# A minibinder at the surface of a CerR family protein

The target was a CerR family C-terminal domain-containing protein from Sphingomonas: MLLVQARLLEVAIAEFGSKGLDGASTRGIAARAGTAMSSISYHYGSKEGLYLAAADHIGRRMGEEMADLLEPSDVDERDPAAARVAIQRMLERFADKMAGHATDGWALFVAREQTHPGAAFDRLFDGGMGRVLNRLVNLVRVAAGPMNRHTAAIAAVTLFGQVLALRSSRAACLRLLCADELSGVVLVDLKRRIAANTDAMLDRLAVEARETRP

The starting design was a 93-residue minibinder: SGKLSLASLFAKFTAIAAELGKVYDATDDEDIKEEAYKLIMRILFNMFAIAFFTDDNEEIDEDSEEGKVFQELLRILQENAEILQRKVEEMKQ

The predicted pose of the binder on its target:
């Protein structure tokens, strides 16, 4: 039963991604998943209900991958030094993920939902990854001092940019480092550089926050 | 037809986020500030989600369905940023 529902949702994700909500058909999805049309009506109510369930499935997968980044810390994260350590841990985990290979190919569904966000966007965001990103923004404000939330969000974008480059510029990274994979000593060295850069970026933000305090 | 890489896509997202930061700083209107912040967070989420689910630094054909969707997303985010920029300019008059 759960395997049939998971297969249906993954077929739905692919169909909604390639064709959009309006272009996909529940009959087509059911046929590809090897299930009855009545099963979709019974469990999801409508094509729109199936679309929301597909978004839930994606959000849950992302949240499960990053669940340890949401666990409560024994260290008081209101302490700037503790917040800095938490940021470094988050970026190290993201670097490990970005250095590896993607497994699902669901980017098109997510990108389509971003063009006109609604209830499905809320499901994607609230499935775990939105909380991880909100935590990163909040930790920047603790580690570097008071700043308005958009300044912290921009800082989070740039901090993330370091680790995103391991995926988005992978071929260039491998060529420059004369490596076949981002692993082993190469990955250790990259993470060490990212950690040092992150400390410097947070130090600079702290100076700027002190300069703009009321 | 042209190609779109993840690196170029993320550079454009980052540029839009930076412009939204300028919009945020240029106004005291709390509704405009909230809209700008929401768009910045939407960009951050989108960059992460695309990177999470897209393997390798593949070039994407701009004429493909994927290329069309990513270009449409960039267009919409840019237009929303420009709308907010115009609102801020109108308030200064």
């Amino acid at each position: 039963m759960l395997l049939v529902q998971a297969r249906l949702l993954e077929v739905a994700i692919a169909e909604f991604g390639s064709k959009g909500l309006d272009g996909a058909s529940t009959r087509g999805i059911a046929a590809r998943a090897g299930t009855a049309m009545s099963s979709i009506s019974y469990h999801y109510g409508s094509k729109e209900g199936l679309y929301l369930a597909a978004a839930d499935h994606i959000g849950r997968r992302m949240g499960e991958e990053m669940a340890d980044l949401l666990e409560p810390s024994d260290v008081d994260e209101r302490d700037p030094a503790a917040a800095r350590v938490a940021i470094q841990r988050m970026l190290e985990r993201f670097a490990d993920k970005m250095a590896g290979h993607a497994t699902d190919g669901w980017a098109l569904f997510v990108a389509r939902e971003q063009t006109h966000p609604g209830a499905a966007f809320d499901r994607l965001f609230d499935g775990g990854m939105g909380r991880v990103l909100n935590r990163l923004v909040n930790l920047v404000r603790v580690a570097a001092g008071p700043m308005n939330r958009h300044t912290a969000a921009i800082a989070a974008v740039t901090l993330f940019g370091q680790v995103l480059a391991l995926r988005s510029s992978r071929a260039a990274c491998l060529r420059l480092l004369c490596a076949d994979e981002l692993s082993g000593v190469v990955l250790v060295d990259l993470k060490r550089r990212i950690a040092a850069n992150t400390d410097a970026m947070l130090d600079r933000l702290a100076v700027e926050a002190r300069e703009t305090r009321p | 037809s042209g190609k779109l890489s993840l690196a170029s896509l993320f550079a454009k997202f980052t540029a839009i986020a930076a412009e939204l930061g300028k919009v945020y700083d240029a106004t005291d209107d709390e509704d405009i500030k909230e809209e700008a912040y929401k768009l910045i967070m939407r960009i951050l989420f989108n960059m992460f989600a695309i990177a999470f689910f897209t393997d390798d630094n593949e070039e994407i054909d701009e004429d493909s369905e994927e290329g069309k969707v990513f270009q449409e997303l960039l267009r919409i985010l840019q237009e929303n940023a420009e709308i907010l920029q115009r609102k801020v300019e109108e308030m200064k008059q």

Every structure and outcome here came from computation rather than measurement.

Let's get oriented at the site. Binder helix 2 laid L44, F45, F48, F52 and F53 across a largely hydrophobic surface that included target M62, F94, M129, L133 and F160. Helix 1 reached target H150 and S168, the loop after helix 2 met target H101 and R167, and helix 3 lay along target L108 to T115.

Each mutant was built on, and compared with, the best design so far, which we'll call the incumbent. All edits were in the binder.

## The end of helix 2 and the adjoining loop

The first mutant, A49L with F52I, was predicted to be tolerated, leaving the incumbent in place. Binder A49 had only grazed target M62 and V110, whereas leucine reached M129. Isoleucine at 52 gave up the ring's contacts with target M62, E65, M66 and K97, instead touching M129 and making a backbone hydrogen bond to R167. The gains may have offset the losses.

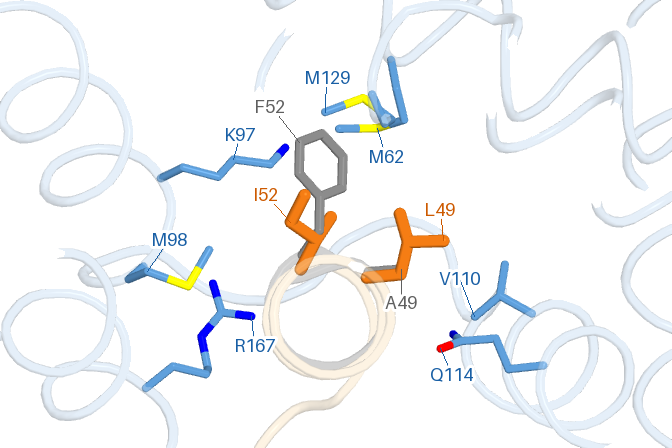
Binder edits F52I and A49L near target M62, M129 and R167, with old side chains gray, new ones orange and target residues blue. These views use one predicted model apiece and draw its polar contacts as dashes; some don't hold up in repeat predictions, and the text doesn't count them.

D55G, on its own, was predicted to be advantageous. The aspartate had rested against target H101 and A102, hydrogen-bonding to the histidine, while glycine hardly met the target. But look next door: binder D56 gained packing against target H101, a hydrogen bond to the A102 backbone and a salt bridge with R167. Glycine permits backbone angles that other residues resist, so it plausibly let the loop settle differently. This mutant became the incumbent.

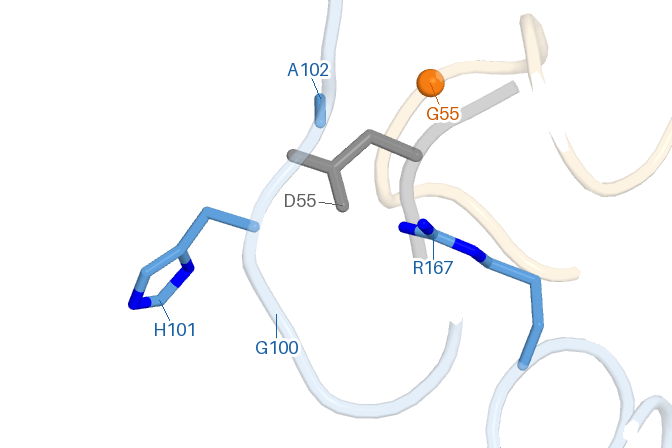
Binder edit D55G beside target H101, A102 and R167.

Pairing F48M with F53L was predicted to be neutral, and neither edit was kept. Methionine retained the ring's target partners, F94, M129, L133 and F160. Leucine at 53 lost target I58 and D104 but still met M62, W106, A107 and V110, with its backbone hydrogen bonds intact. Hydrophobic side chains without rings apparently sufficed.

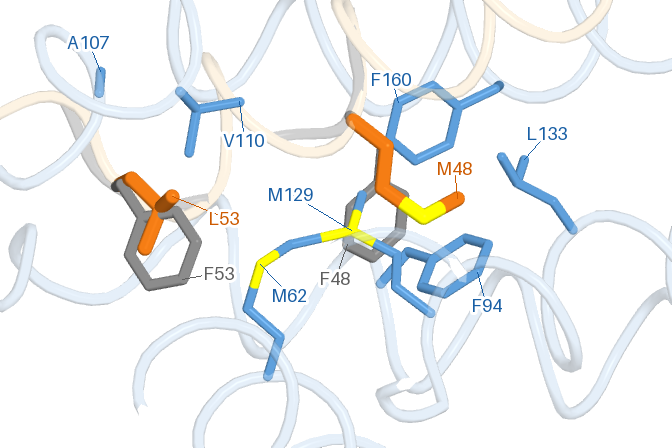
Binder edits F53L and F48M among target M62, F94, V110 and F160.

For F48M with A51L, the prediction was damaging. Methionine again kept the same partners, while position 51, previously against target M98 alone, extended to L164, R167 and S168. So extra contact did not mean a better design. Leucine may have crowded a spot suited to alanine, although it was never tried alone.

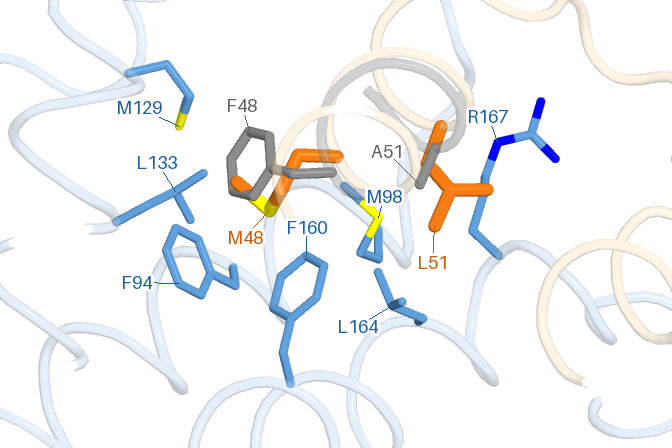
Binder edits F48M and A51L near target M98, F160, L164 and R167.

The mutant carrying M41Y and F53K was predicted to be severely damaging. Tyrosine at 41 kept target L133, exchanged V137 for F125 and hydrogen-bonded to N134. Lysine at 53 surrendered the ring's packing, including target I58, M62 and V110, along with backbone hydrogen bonds to G105 and W106. A charge probably suited that greasy patch poorly, but either edit could have contributed.

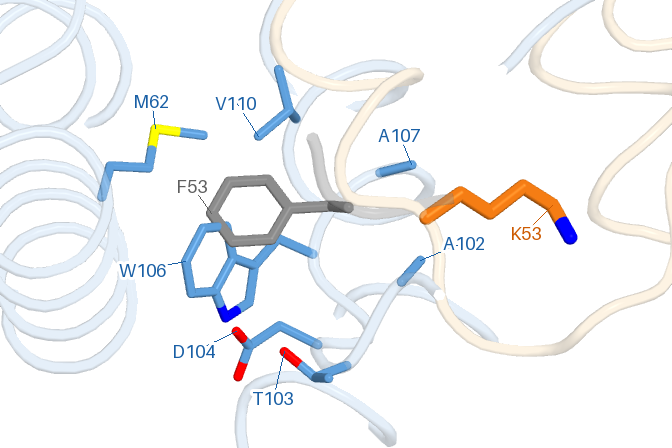
Binder edit F53K near target M62, D104, W106 and V110.

I50H with D56I also came out as strongly damaging in the prediction. Histidine at 50 pressed against target A107, which isoleucine had only brushed. At 56, isoleucine lost the aspartate's packing on target H101, its hydrogen bond to A102 and its salt bridge with R167. Farther away, binder I40 slipped off target A153 and I154. The cost could have come from stripping the loop of polar links, from making position 50 more polar, or both.

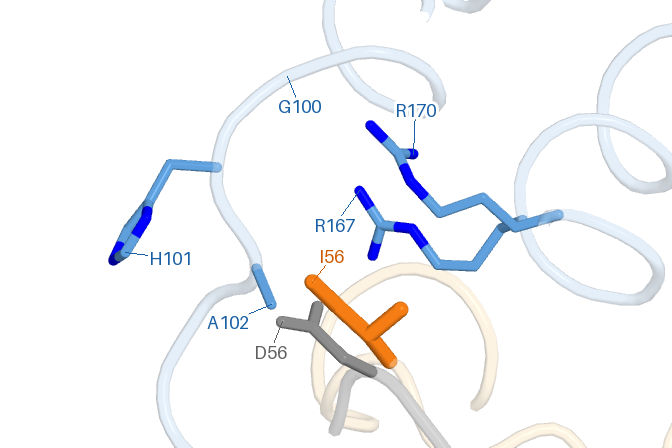
Binder edit D56I beside target H101, A102, R167 and R170.

## The central surface and the flanking helices

Together, F52W and Q71R were predicted to be tolerated, without displacing the incumbent. Tryptophan traded target M62 for F94 and hydrogen-bonded to E65, something a phenylalanine side chain cannot do. Position 71 had no lasting target contact before or after. Meanwhile, binder D56 lost its salt bridge with target R167, perhaps cancelling any gain.

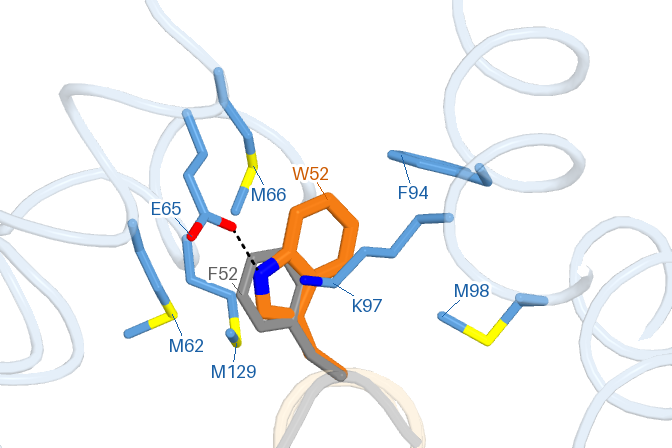
Binder edit F52W among target M62, E65, M66, F94 and K97.

T14V plus F48M made no appreciable predicted difference, so the incumbent stayed. Valine, similar in shape to threonine, sat against the same target residue, V157, suggesting that the hydroxyl was dispensable. Methionine at 48 preserved that position's hydrophobic contacts.

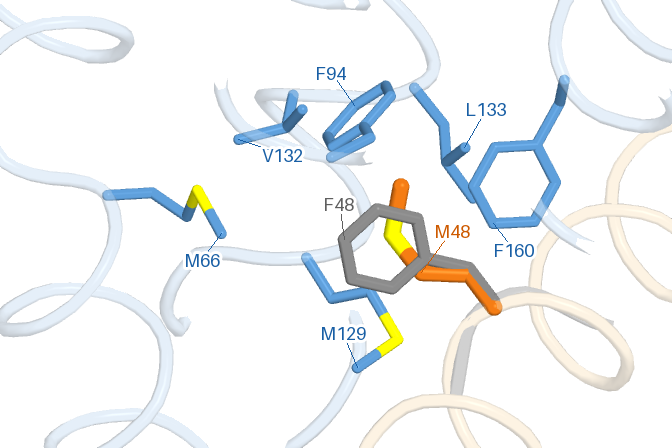
Binder edit F48M against target F94, M129, L133 and F160.

A18Q with F70R was predicted to be advantageous, and both joined D55G in the new incumbent. The direct contacts offered little explanation. Position 18 skimmed target I154 either way, and arginine at 70 abandoned the phenylalanine's contact with target A111 without finding a stable partner. Elsewhere, binder A7, F48 and A49 picked up target S168, M98 and M62, respectively, while other contacts disappeared, including the salt bridge from binder D56 to target R167. The binder may have reseated itself, but we cannot credit either edit separately.

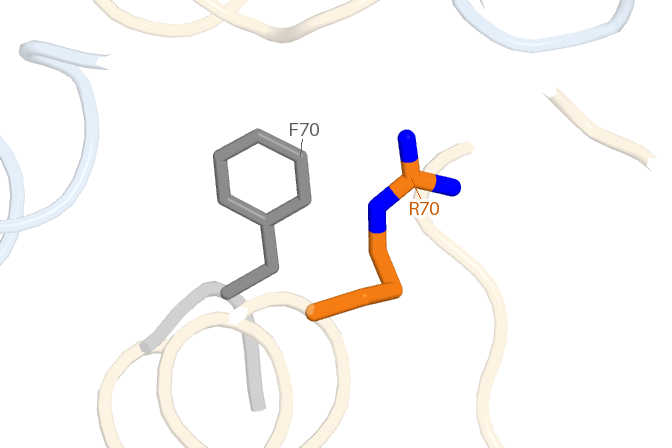
Binder edit F70R, with the old binder overlaid on the new pose and no target residue near enough to draw.

F48M alone was predicted to be tolerated and was not retained. Methionine kept target F94, M129 and F160, exchanging M62, M66 and M98 for L133 and L164. A flexible hydrophobic chain seemed to serve about as well as the ring. That also strengthened the suspicion that A51L had caused the earlier setback, though the incumbent had since changed.

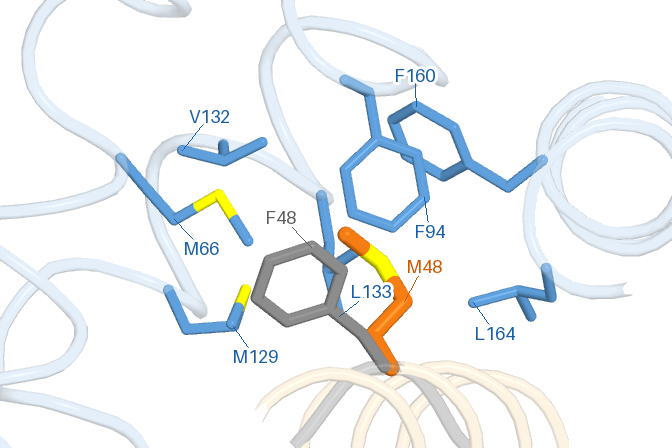
Binder edit F48M near target M66, F94, L133, F160 and L164.

The prediction for T54V was neutral, leaving threonine in place. Valine preserved the hydrogen bond to target R167 and added packing against it, while binder F48 lost target M62. Because the hydrogen bond came from the binder's backbone, it presumably had no need of threonine's hydroxyl.

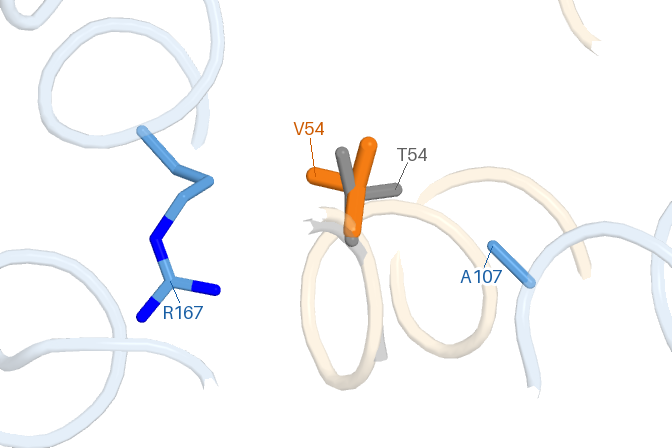
Binder edit T54V beside target A107 and R167.

Combining I40L with I50K was predicted to be severely damaging. Leucine at 40 kept target A153 but swapped I154 for H150. In this incumbent, binder I50 nestled against target A107, V110 and A111, and lysine held none of them. Binder L6, A7 and F10 also left target S168, while the other end of helix 1 gained contacts at target N148 and H150. Putting a charge against a nonpolar patch was a plausible cause, although I40L could have shared responsibility.

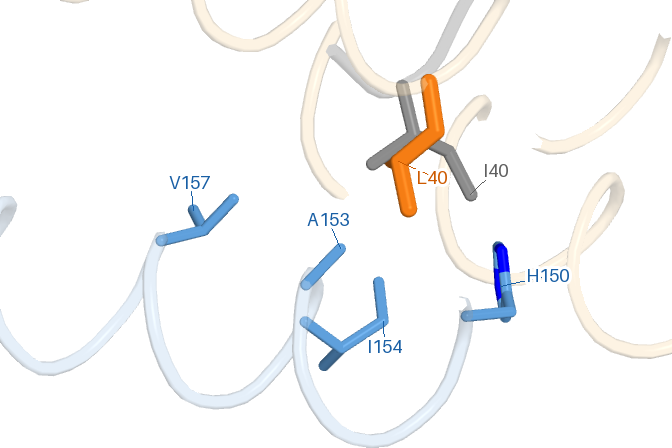
Binder edit I40L near target H150, A153, I154 and V157.

## Helix 3 and the interface edges

F48M with V69A was tolerated in the prediction, and the incumbent stood. Methionine retained target F94, M129 and F160 and added L133, while dropping M62, M66 and M98. Binder V69 had only a glancing contact with target L108, as did alanine, so shortening it probably sacrificed little.

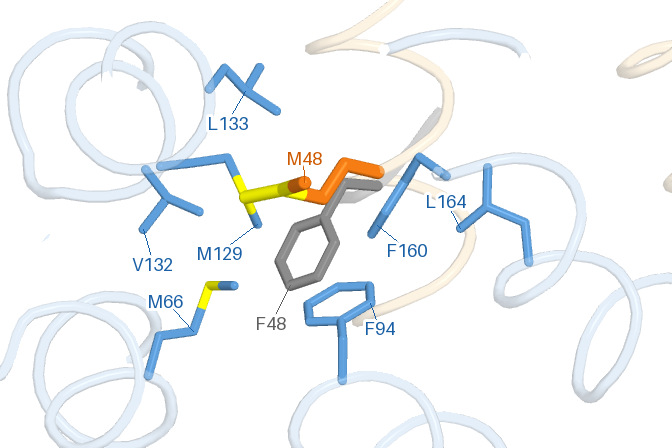
Binder edit F48M among target F94, M129, L133 and F160.

E34I and L77K together were predicted to be damaging. Isoleucine at 34 removed a salt bridge with target R149 and offered nothing in its place. Lysine at 77 left target A111 and scarcely reached Q114. Losing the charge pair, the hydrophobic contact or both could have accounted for the decline.

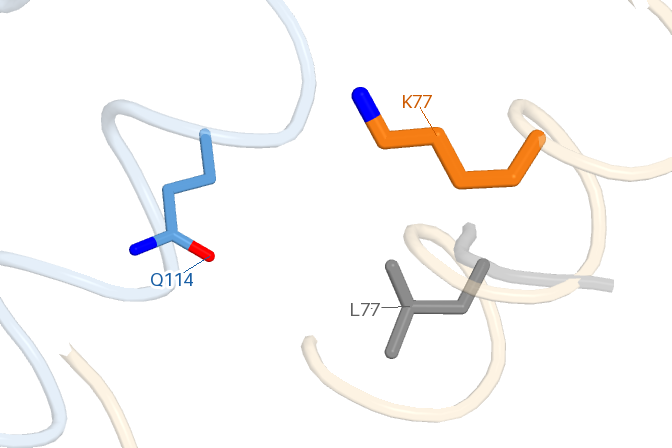
Binder edit L77K near target Q114, with the old binder overlaid on the new pose.

L6M with L77E was predicted to be tolerated, and neither edit was carried forward. Methionine still lay against target S168, and glutamate still lay against target A111. Position 77 could thus accept a charged residue in this pairing, so the preceding result could not simply be blamed on losing leucine.

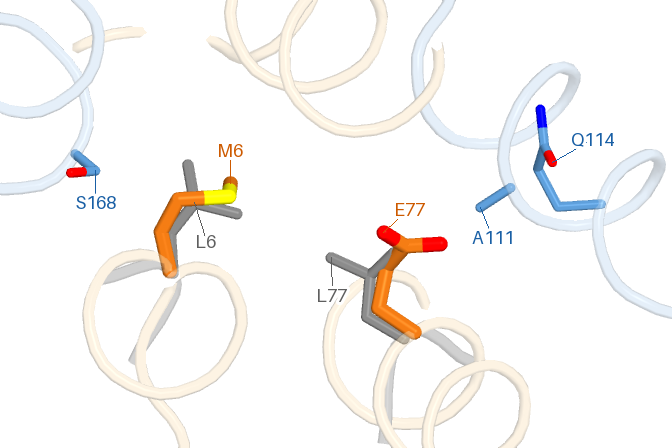
Binder edits L6M and L77E near target A111, Q114 and S168.

## The whole interface

The best design carried A18Q, D55G and F70R: SGKLSLASLFAKFTAIAQELGKVYDATDDEDIKEEAYKLIMRILFNMFAIAFFTGDNEEIDEDSEEGKVRQELLRILQENAEILQRKVEEMKQ

It was predicted to be far better than the starting design, with a confidently modelled interface. Helix 3 now met the target farther along its own length, with binder E72 replacing E65 as the salt-bridge partner of target R112.

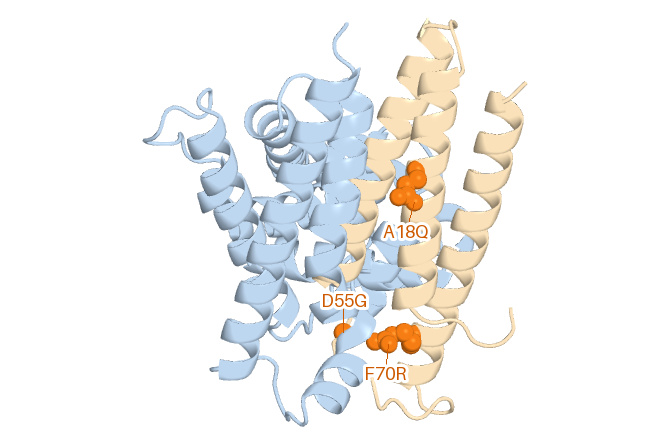
The final complex, with the target pale blue, the binder pale orange and the side chains that differ from the start as orange spheres.

So what did this target want from a binder? The predictions favored a hydrophobic face on helix 2, with binder M41, L44, F45, F48, I50, F52 and F53 carrying much of the packing. Exact identity was sometimes flexible: methionine served at 48 and, in paired edits, so did isoleucine or tryptophan at 52 and leucine at 53.

Around that face, they favored glycine at binder 55, and glutamine at 18 together with arginine at 70. They also supported keeping acidic side chains at binder 34, opposite target R149, and at 56, near target H101 and R170.

The changes to avoid appeared to be polar or charged residues at binder 50, lysine at 53, extra bulk at 51, and hydrophobic replacements at 34 or 56. Each of those cautions came from paired edits, so each remained an inference.